# Mutating a minibinder against bacterial TsaE

The binder covers a surface of TsaE, a bacterial tRNA threonylcarbamoyladenosine biosynthesis protein, made up of an exposed strand edge and the helices and loops around it. Aromatic and aliphatic side chains lie there among charged ones.

Target sequence: MDQAVPDSGTCRSGSPEETLAQARSLAPRFPRALILLEGPLGAGKTLWAKGFAAGLGVQRPVYSPTYTVMNHYADGPRSLFHLDLYRIGCLEELHDIGLFEIIDAGLPCLVEWPERVPQLALLPHVKVTLALPPETAADPAATTRLITWAWHPHGA

Starting binder, 82 residues: QLLERAEARRAREILKSRGVSLPPIEDARYAIAPIELNGGGDFVVMKRDEDETPEEFLERIREFLRQFYDSDEEIERVLRAR

Computed backbone of the complex, before any changes:
Amino acid sequence: MDQAVPDSGTCRSGSPEETLAQARSLAPRFPRALILLEGPLGAGKTLWAKGFAAGLGVQRPVYSPTYTVMNHYADGPRSLFHLDLYRIGCLEELHDIGLFEIIDAGLPCLVEWPERVPQLALLPHVKVTLALPPETAADPAATTRLITWAWHPHGA
Amino acid sequence: QLLERAEARRAREILKSRGVSLPPIEDARYAIAPIELNGGGDFVVMKRDEDETPEEFLERIREFLRQFYDSDEEIERVLRAR
């Protein structure tokens, strides 16, 4: 019996290195996708984004987009964009910086804090969620993360 | 218009060589700042804070760029006004 390629997955990451590796391994499946990264502050979204970028061939330092609103990395086979929407207030601002032209060109976009502009979930995307498992929430040394991803080919 | 002229043109040319045609960023709240590491091609888009004057924003952009350039003269060349 042929086994279908899953449209979602969950894994436990025990370290920053495992988080990077999971993201790197997922990247070849979604080389042109809008990636919506959800999770609380400190959950490892930027670290995951770095692993995904490496999986697409980006080797330059990945800068945190929190200081900026959008970073462009040119050293892979395709331009890669990494956005942080924490300071963005509405959909119009994403039009102003050209995000929809980038998406329409089929360039990969990693978006942190996508819930600031919930309309993004109406587009085809991969949703990636990073969280601390409940059983480790009380341990300040815990590095364990639960990483969930789901492909939404028609949006949410 | 704060930092749009040369930086925006360079960013559009880089993206055009990669198959993307962006409209110019005309909103004074945003600026493109190129990052010239090993031949360049990277850039960031920065947003002016609500209470920040354009001159304060430009200085914050310069401060951000100091981590990537060796002198203020290089930064001013990158940010050169029309």

At the outset, the binder's second strand pairs with the target's backbone at Val69, Met70 and His72. Nearby, binder Asp42, Lys47 and Asp49 form salt bridges with the target's Arg60, Glu93 and Arg87, respectively.

All structures and outcomes here are computed, and none has been confirmed by experiment. Each round mutates the best design so far, called the reference, and is compared with it.

## Round 1: R18Q and Y30W

With R18Q and Y30W, the modelled interface improves, and this variant becomes the reference. In the binder's first helix, Arg18 has no stable contact, whereas Gln18 hydrogen-bonds to the target's Ser79 and lies against its Arg78 and Leu107. In the binder's first strand, Tyr30 rests on target Ile97, while the larger Trp30 also reaches target Val69, Ile88 and Glu93. A neutral amide beside an arginine and a broad ring over hydrophobic residues are both plausible gains, but their effects cannot be separated.

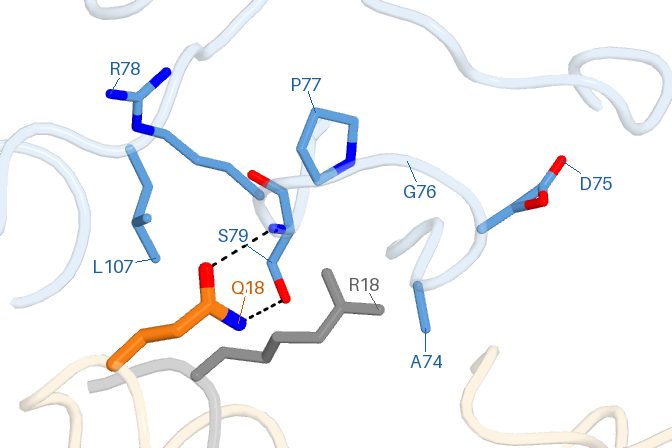
R18Q near target Arg78, Ser79 and Leu107, with the old side chain gray, the new one orange and target residues blue. Each close-up shows one of several predicted models, with close polar atoms joined by dashes; a bond that most other predictions lack is treated as absent in the text.

## Round 2: D42I, F43Y and M46R

Combining D42I, F43Y and M46R greatly reduces predicted binding, and no reliable pose emerges. All three lie in the binder's second strand, where Asp42 pairs with target Arg60, Phe43 sits against target His72 and Met46 against target Thr68. Isoleucine cannot form the salt bridge, which is one possible cause.

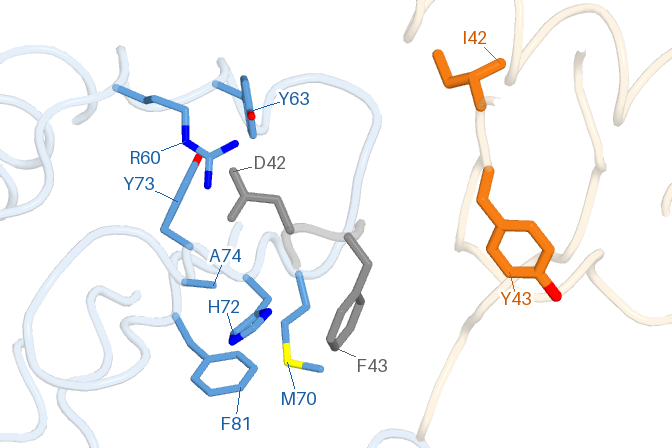
D42I and F43Y laid onto the earlier pose, near target Arg60, His72 and Tyr73.

## Round 3: Q18D, V45W and M46Y

The variant carrying Q18D, V45W and M46Y scores below the reference. Binder Asp18 retains a hydrogen bond to target Ser79 but leaves Arg78 and Leu107. Binder Trp45 extends from target Met70 to His72 and Ile97, and binder Tyr46 stays on target Thr68. Meanwhile, binder Asp42 loses its salt bridge and Phe43 its packing, suggesting that the added bulk disturbs the strand.

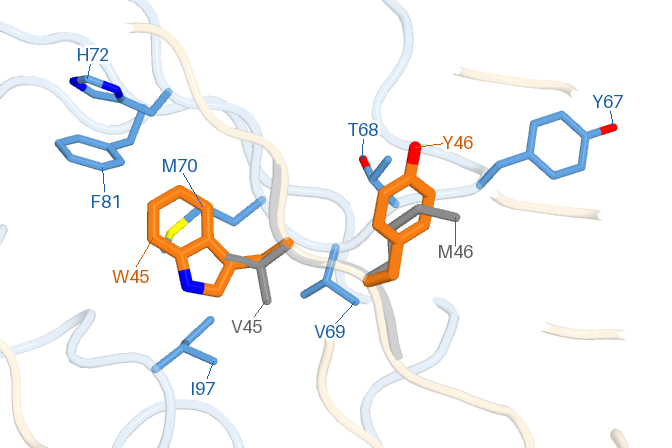
V45W and M46Y near target Thr68, Met70, His72 and Ile97.

## Round 4: V45Y and M46T

V45Y with M46T comes out far behind in the prediction, without a dependable pose. In the reference, binder Val45 and Met46 cover the target's Met70 and Thr68. An aromatic ring at 45 may again be too large, although the shorter side chain at 46 could also contribute.

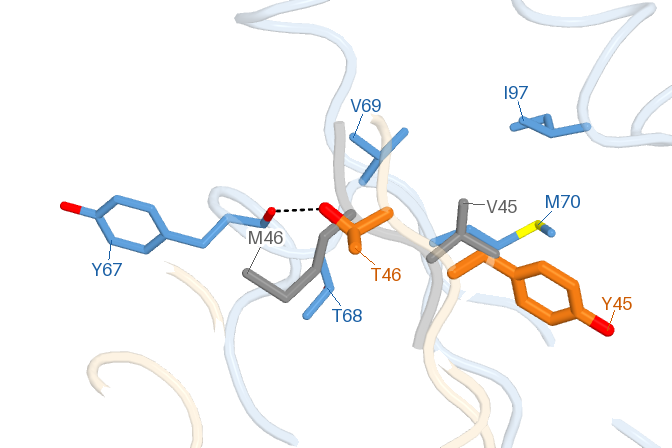
V45Y and M46T near target Thr68, Val69 and Met70.

## Round 5: I35Y and F43A

Under I35Y and F43A, the modelled interface deteriorates sharply, and the binder cannot be placed with confidence. Ile35, in its first strand, only grazes target Tyr63, while its Phe43 lies against target His72. Removing that ring probably costs packing, though the new tyrosine may also interfere.

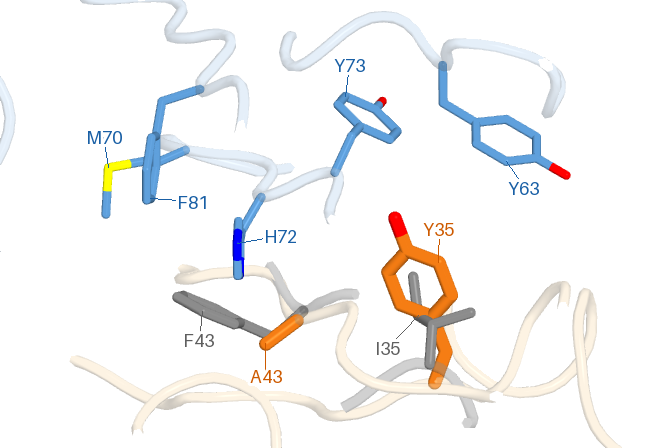
F43A and I35Y near target Tyr63 and His72.

## Round 6: L22I and D49G

L22I and D49G leave predicted binding essentially unchanged, so the reference stands. Both are in binder loops. Leu22 sits against the target's Gly98 and Ile102, which isoleucine only brushes, and glycine removes the salt bridge from Asp49 to target Arg87. That bridge appears dispensable in this setting.

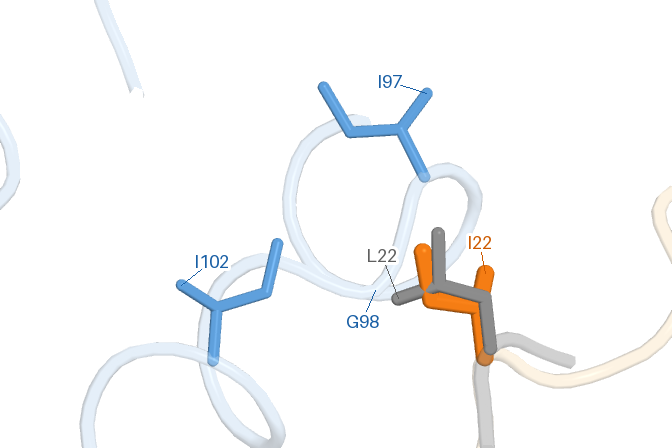
L22I near target Ile97, Gly98 and Ile102.

## Round 7: Q18L and G41N

Predicted binding is reduced by Q18L together with G41N. Binder Leu18 meets the target's Phe81 and Leu107 but cannot hydrogen-bond to Ser79, and binder Leu15 loses its hold on target His72 and Phe81. Asn41, in a binder loop, preserves glycine's backbone bond to target His72, so the visible losses point more toward position 18.

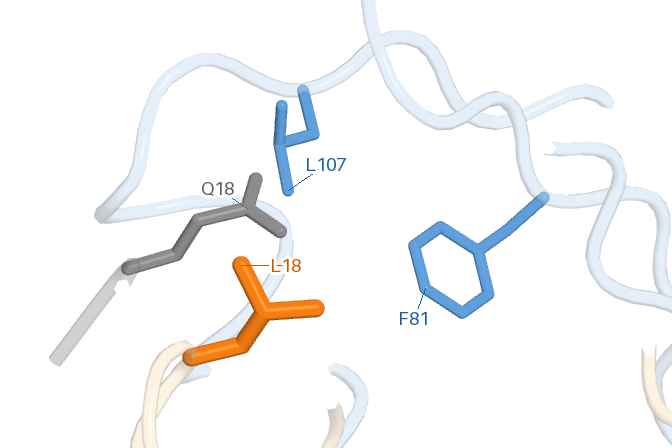
Q18L near target Phe81 and Leu107, with the old binder laid onto the new pose.

## Round 8: I14T, I25L and V45I

I14T, I25L and V45I score about level with the reference and are not retained. The binder's helical Ile14 and loop Ile25 are marginal contacts, and their replacements make no lasting ones. Binder Ile45 keeps the strand pairing and adds target Ile97, while binder Trp30 loses target Val69, perhaps offsetting the gain.

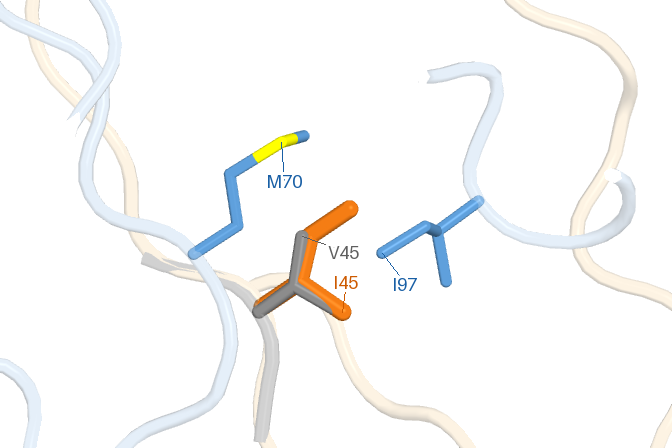
V45I near target Met70 and Ile97.

## Round 9: I25L and E26P

The pair I25L and E26P comes out ahead in the prediction and becomes the reference. In this binder loop, Leu25 remains peripheral, but Pro26 settles against target Asp96, where Glu26 had no stable contact. Proline may stiffen the loop, and it removes a negative charge near an acidic residue. It is the likelier contributor, though it is never tested alone.

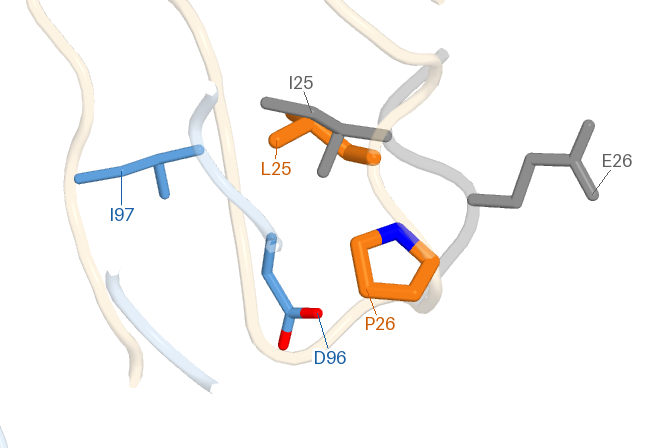
I25L and E26P near target Asp96 and Ile97.

## Round 10: L2F and I14T

With L2F and I14T, predicted binding holds steady, and neither is kept. Binder position 2, in the terminal loop, stays off the interface, and Thr14, like isoleucine, only skims the target's Ala74 and Ser79. Neither position seems to bear much load.

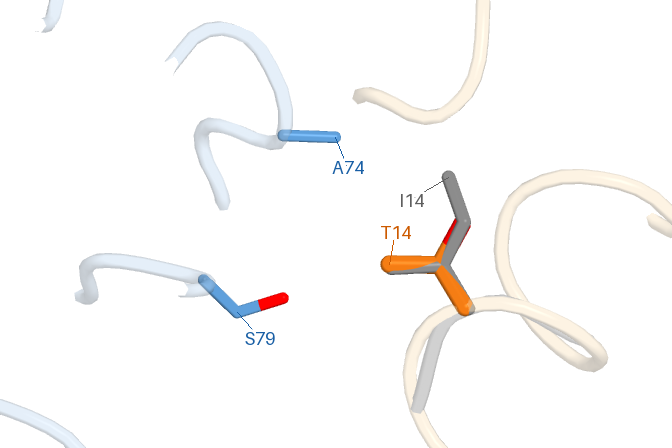
I14T near target Ala74 and Ser79.

## Round 11: Q18E, L22M and L37P

Q18E, L22M and L37P together score far below the reference. Binder Glu18 touches target Ser79 without glutamine's hydrogen bonds, plausibly because a carboxylate cannot donate them. Binder Met22 trades the target's Gly98 and Ile102 for Ile97, and Pro37, in a binder loop, gives up leucine's contact with target Arg60. Any of these losses could matter.

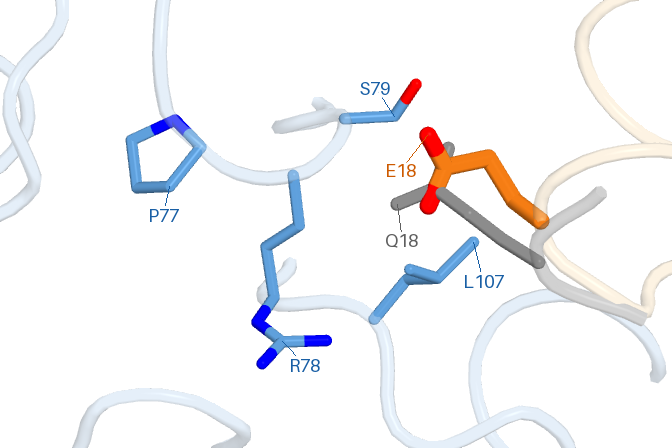
Q18E near target Arg78, Ser79 and Leu107.

## Round 12: E36V and F68H

E36V with F68H leaves the modelled interface about as good as before, and the reference stays. Val36, in a binder loop, gains a contact with target Arg60 that glutamate lacks, to no evident benefit. In the binder's second helix, His68 lies against target Tyr63 as phenylalanine does, suggesting that either ring serves.

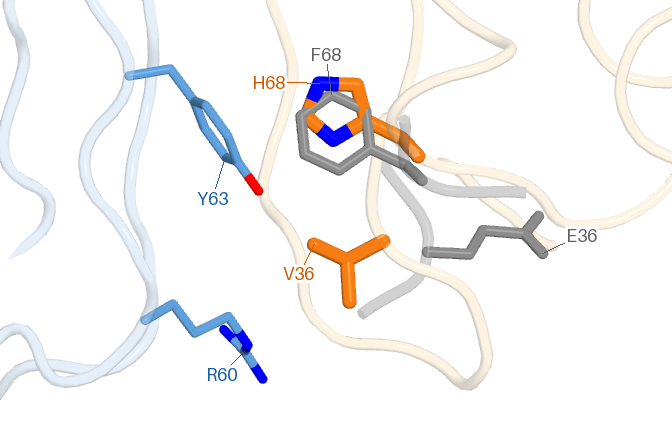
F68H and E36V near target Arg60 and Tyr63.

## Round 13: I35T and F68H

When I35T accompanies F68H, the modelled interface deteriorates. Binder His68 again holds target Tyr63, but the smaller, polar Thr35 hardly reaches this ring, against which Ile35 packs in the current reference. Binder Gln18 also loses a hydrogen bond to target Ser79. Since F68H is tolerated in the previous round, I35T is the likelier cause.

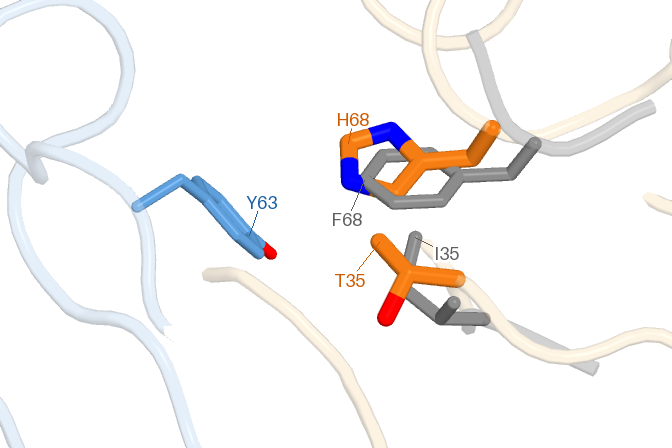
F68H and I35T near target Tyr63.

## Round 14: L22F and F68K

L22F and F68K put the design behind the reference in the prediction. Binder Phe22 turns to target Met70, leaving Gly98 and Ile102, and binder Trp30 loses target Val69. Binder Lys68 still touches target Tyr63, but without a ring. Either the displaced loop contact or the lost aromatic packing could be responsible.

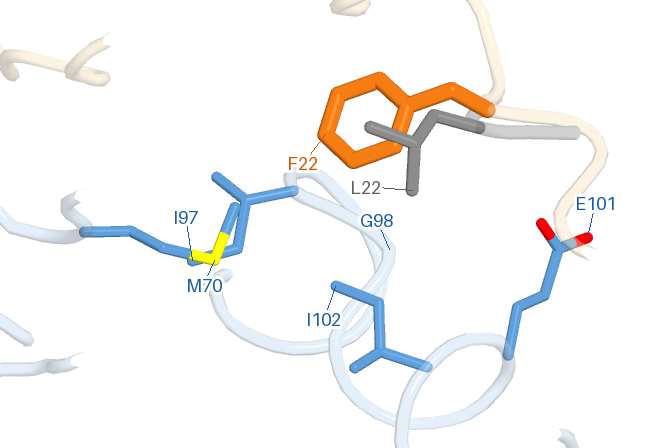
L22F near target Met70, Gly98 and Ile102.

## Round 15: Q18L and L37E

Q18L paired with L37E reduces predicted binding, and the pose shifts. Binder Leu18 leaves target Ser79 and only grazes the stretch from His95 to Gly98. Binder Glu37 loses leucine's contact with target Arg60, despite their opposite charges. As in round 7, the result suggests that glutamine's hydrogen bonds help position the first helix.

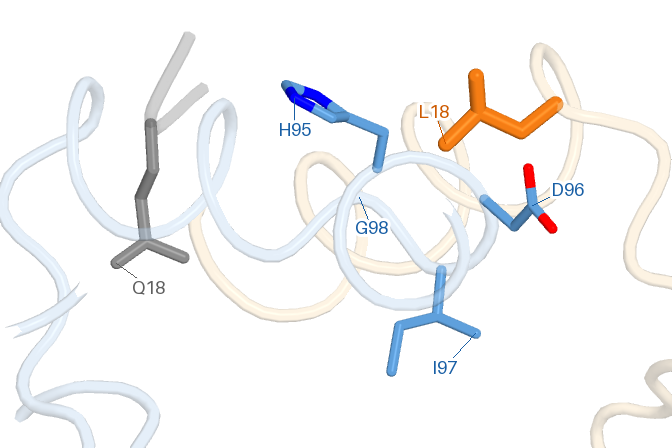
Q18L near target His95 to Gly98, with the old binder laid onto the new pose.

## Round 16: L15P and P23D

The L15P and P23D variant scores below the reference and also changes pose. Binder Leu15 had covered the target's His72 and Phe81, and binder Pro23 its Gly98. Neither replacement keeps a stable contact, and binder Gln18 lets go of target Ser79. Proline may distort the first helix, while aspartate brings charge toward an acidic region of the target.

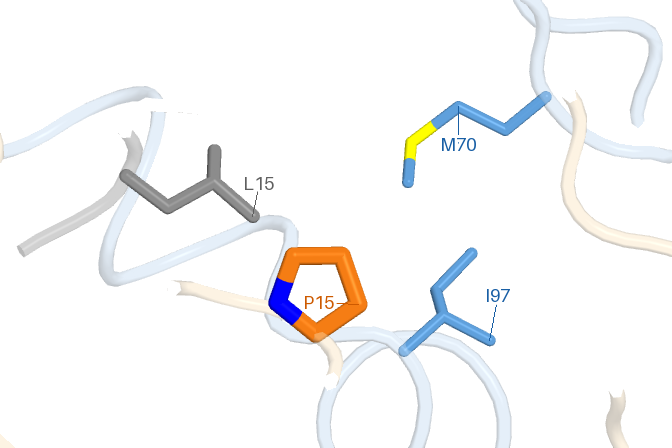
L15P near target Met70 and Ile97, with the old binder laid onto the new pose.

## Round 17: V45I, I61Q and F68H

Predicted binding is improved with V45I, I61Q and F68H, and all three are carried forward. Binder Ile45 adds a backbone bond to target Val69 and reaches Ile97. In the binder's second helix, His68 stays on target Tyr63, Glu63 gains target Tyr67, and position 61 has no stable contact before or after. V45I and F68H each appeared in variants that merely matched the reference, so the contacts do not establish which mutation matters.

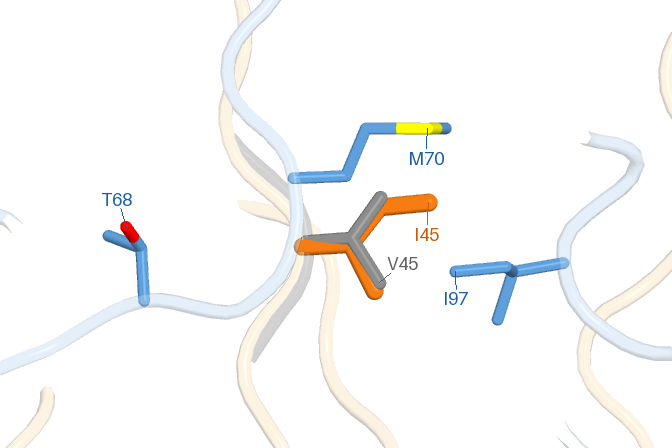
V45I near target Thr68, Met70 and Ile97.

## The resulting design

The round 17 variant is the best overall, with a confidently modelled interface that scores far above the start. It carries R18Q, I25L, E26P, Y30W, V45I, I61Q and F68H.

Final sequence: QLLERAEARRAREILKSQGVSLPPLPDARWAIAPIELNGGGDFVIMKRDEDETPEEFLERQREFLRQHYDSDEEIERVLRAR

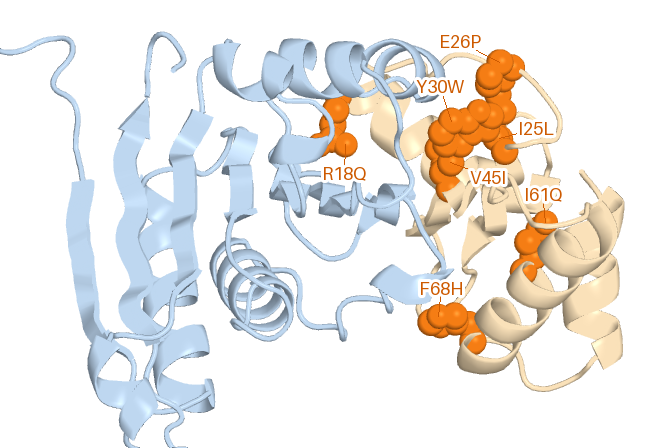
The final complex, with the target pale blue, the binder pale orange and side chains that differ from the start as orange spheres.

## What TsaE wants from a binder

The predictions favor a binder strand paired with the target's Val69, Met70 and His72. Along it, the best design has Asp42 against target Arg60, Phe43 on target His72, a compact branched residue at 45 over target Met70, and Met46 on target Thr68. Binder Lys47 and Arg29 both pair with target Glu93.

Around this strand, the models prefer binder Trp30 over the target's Val69, Ile88 and Ile97, and binder Gln18 as a neutral hydrogen-bonding partner for target Ser79. They also favor leucines at binder positions 15, 22 and 37, prolines at 23 and 26, and Ile35 with a ring at 68 against target Tyr63. Binder positions 2, 14 and 49 appear tolerant.

Predicted binding falls in variants with an aromatic residue at 45 or 22, an acid or leucine at 18, proline at 15, or the loss of Asp42 or Phe43. These are the changes to avoid, bearing in mind that each was tested alongside other mutations.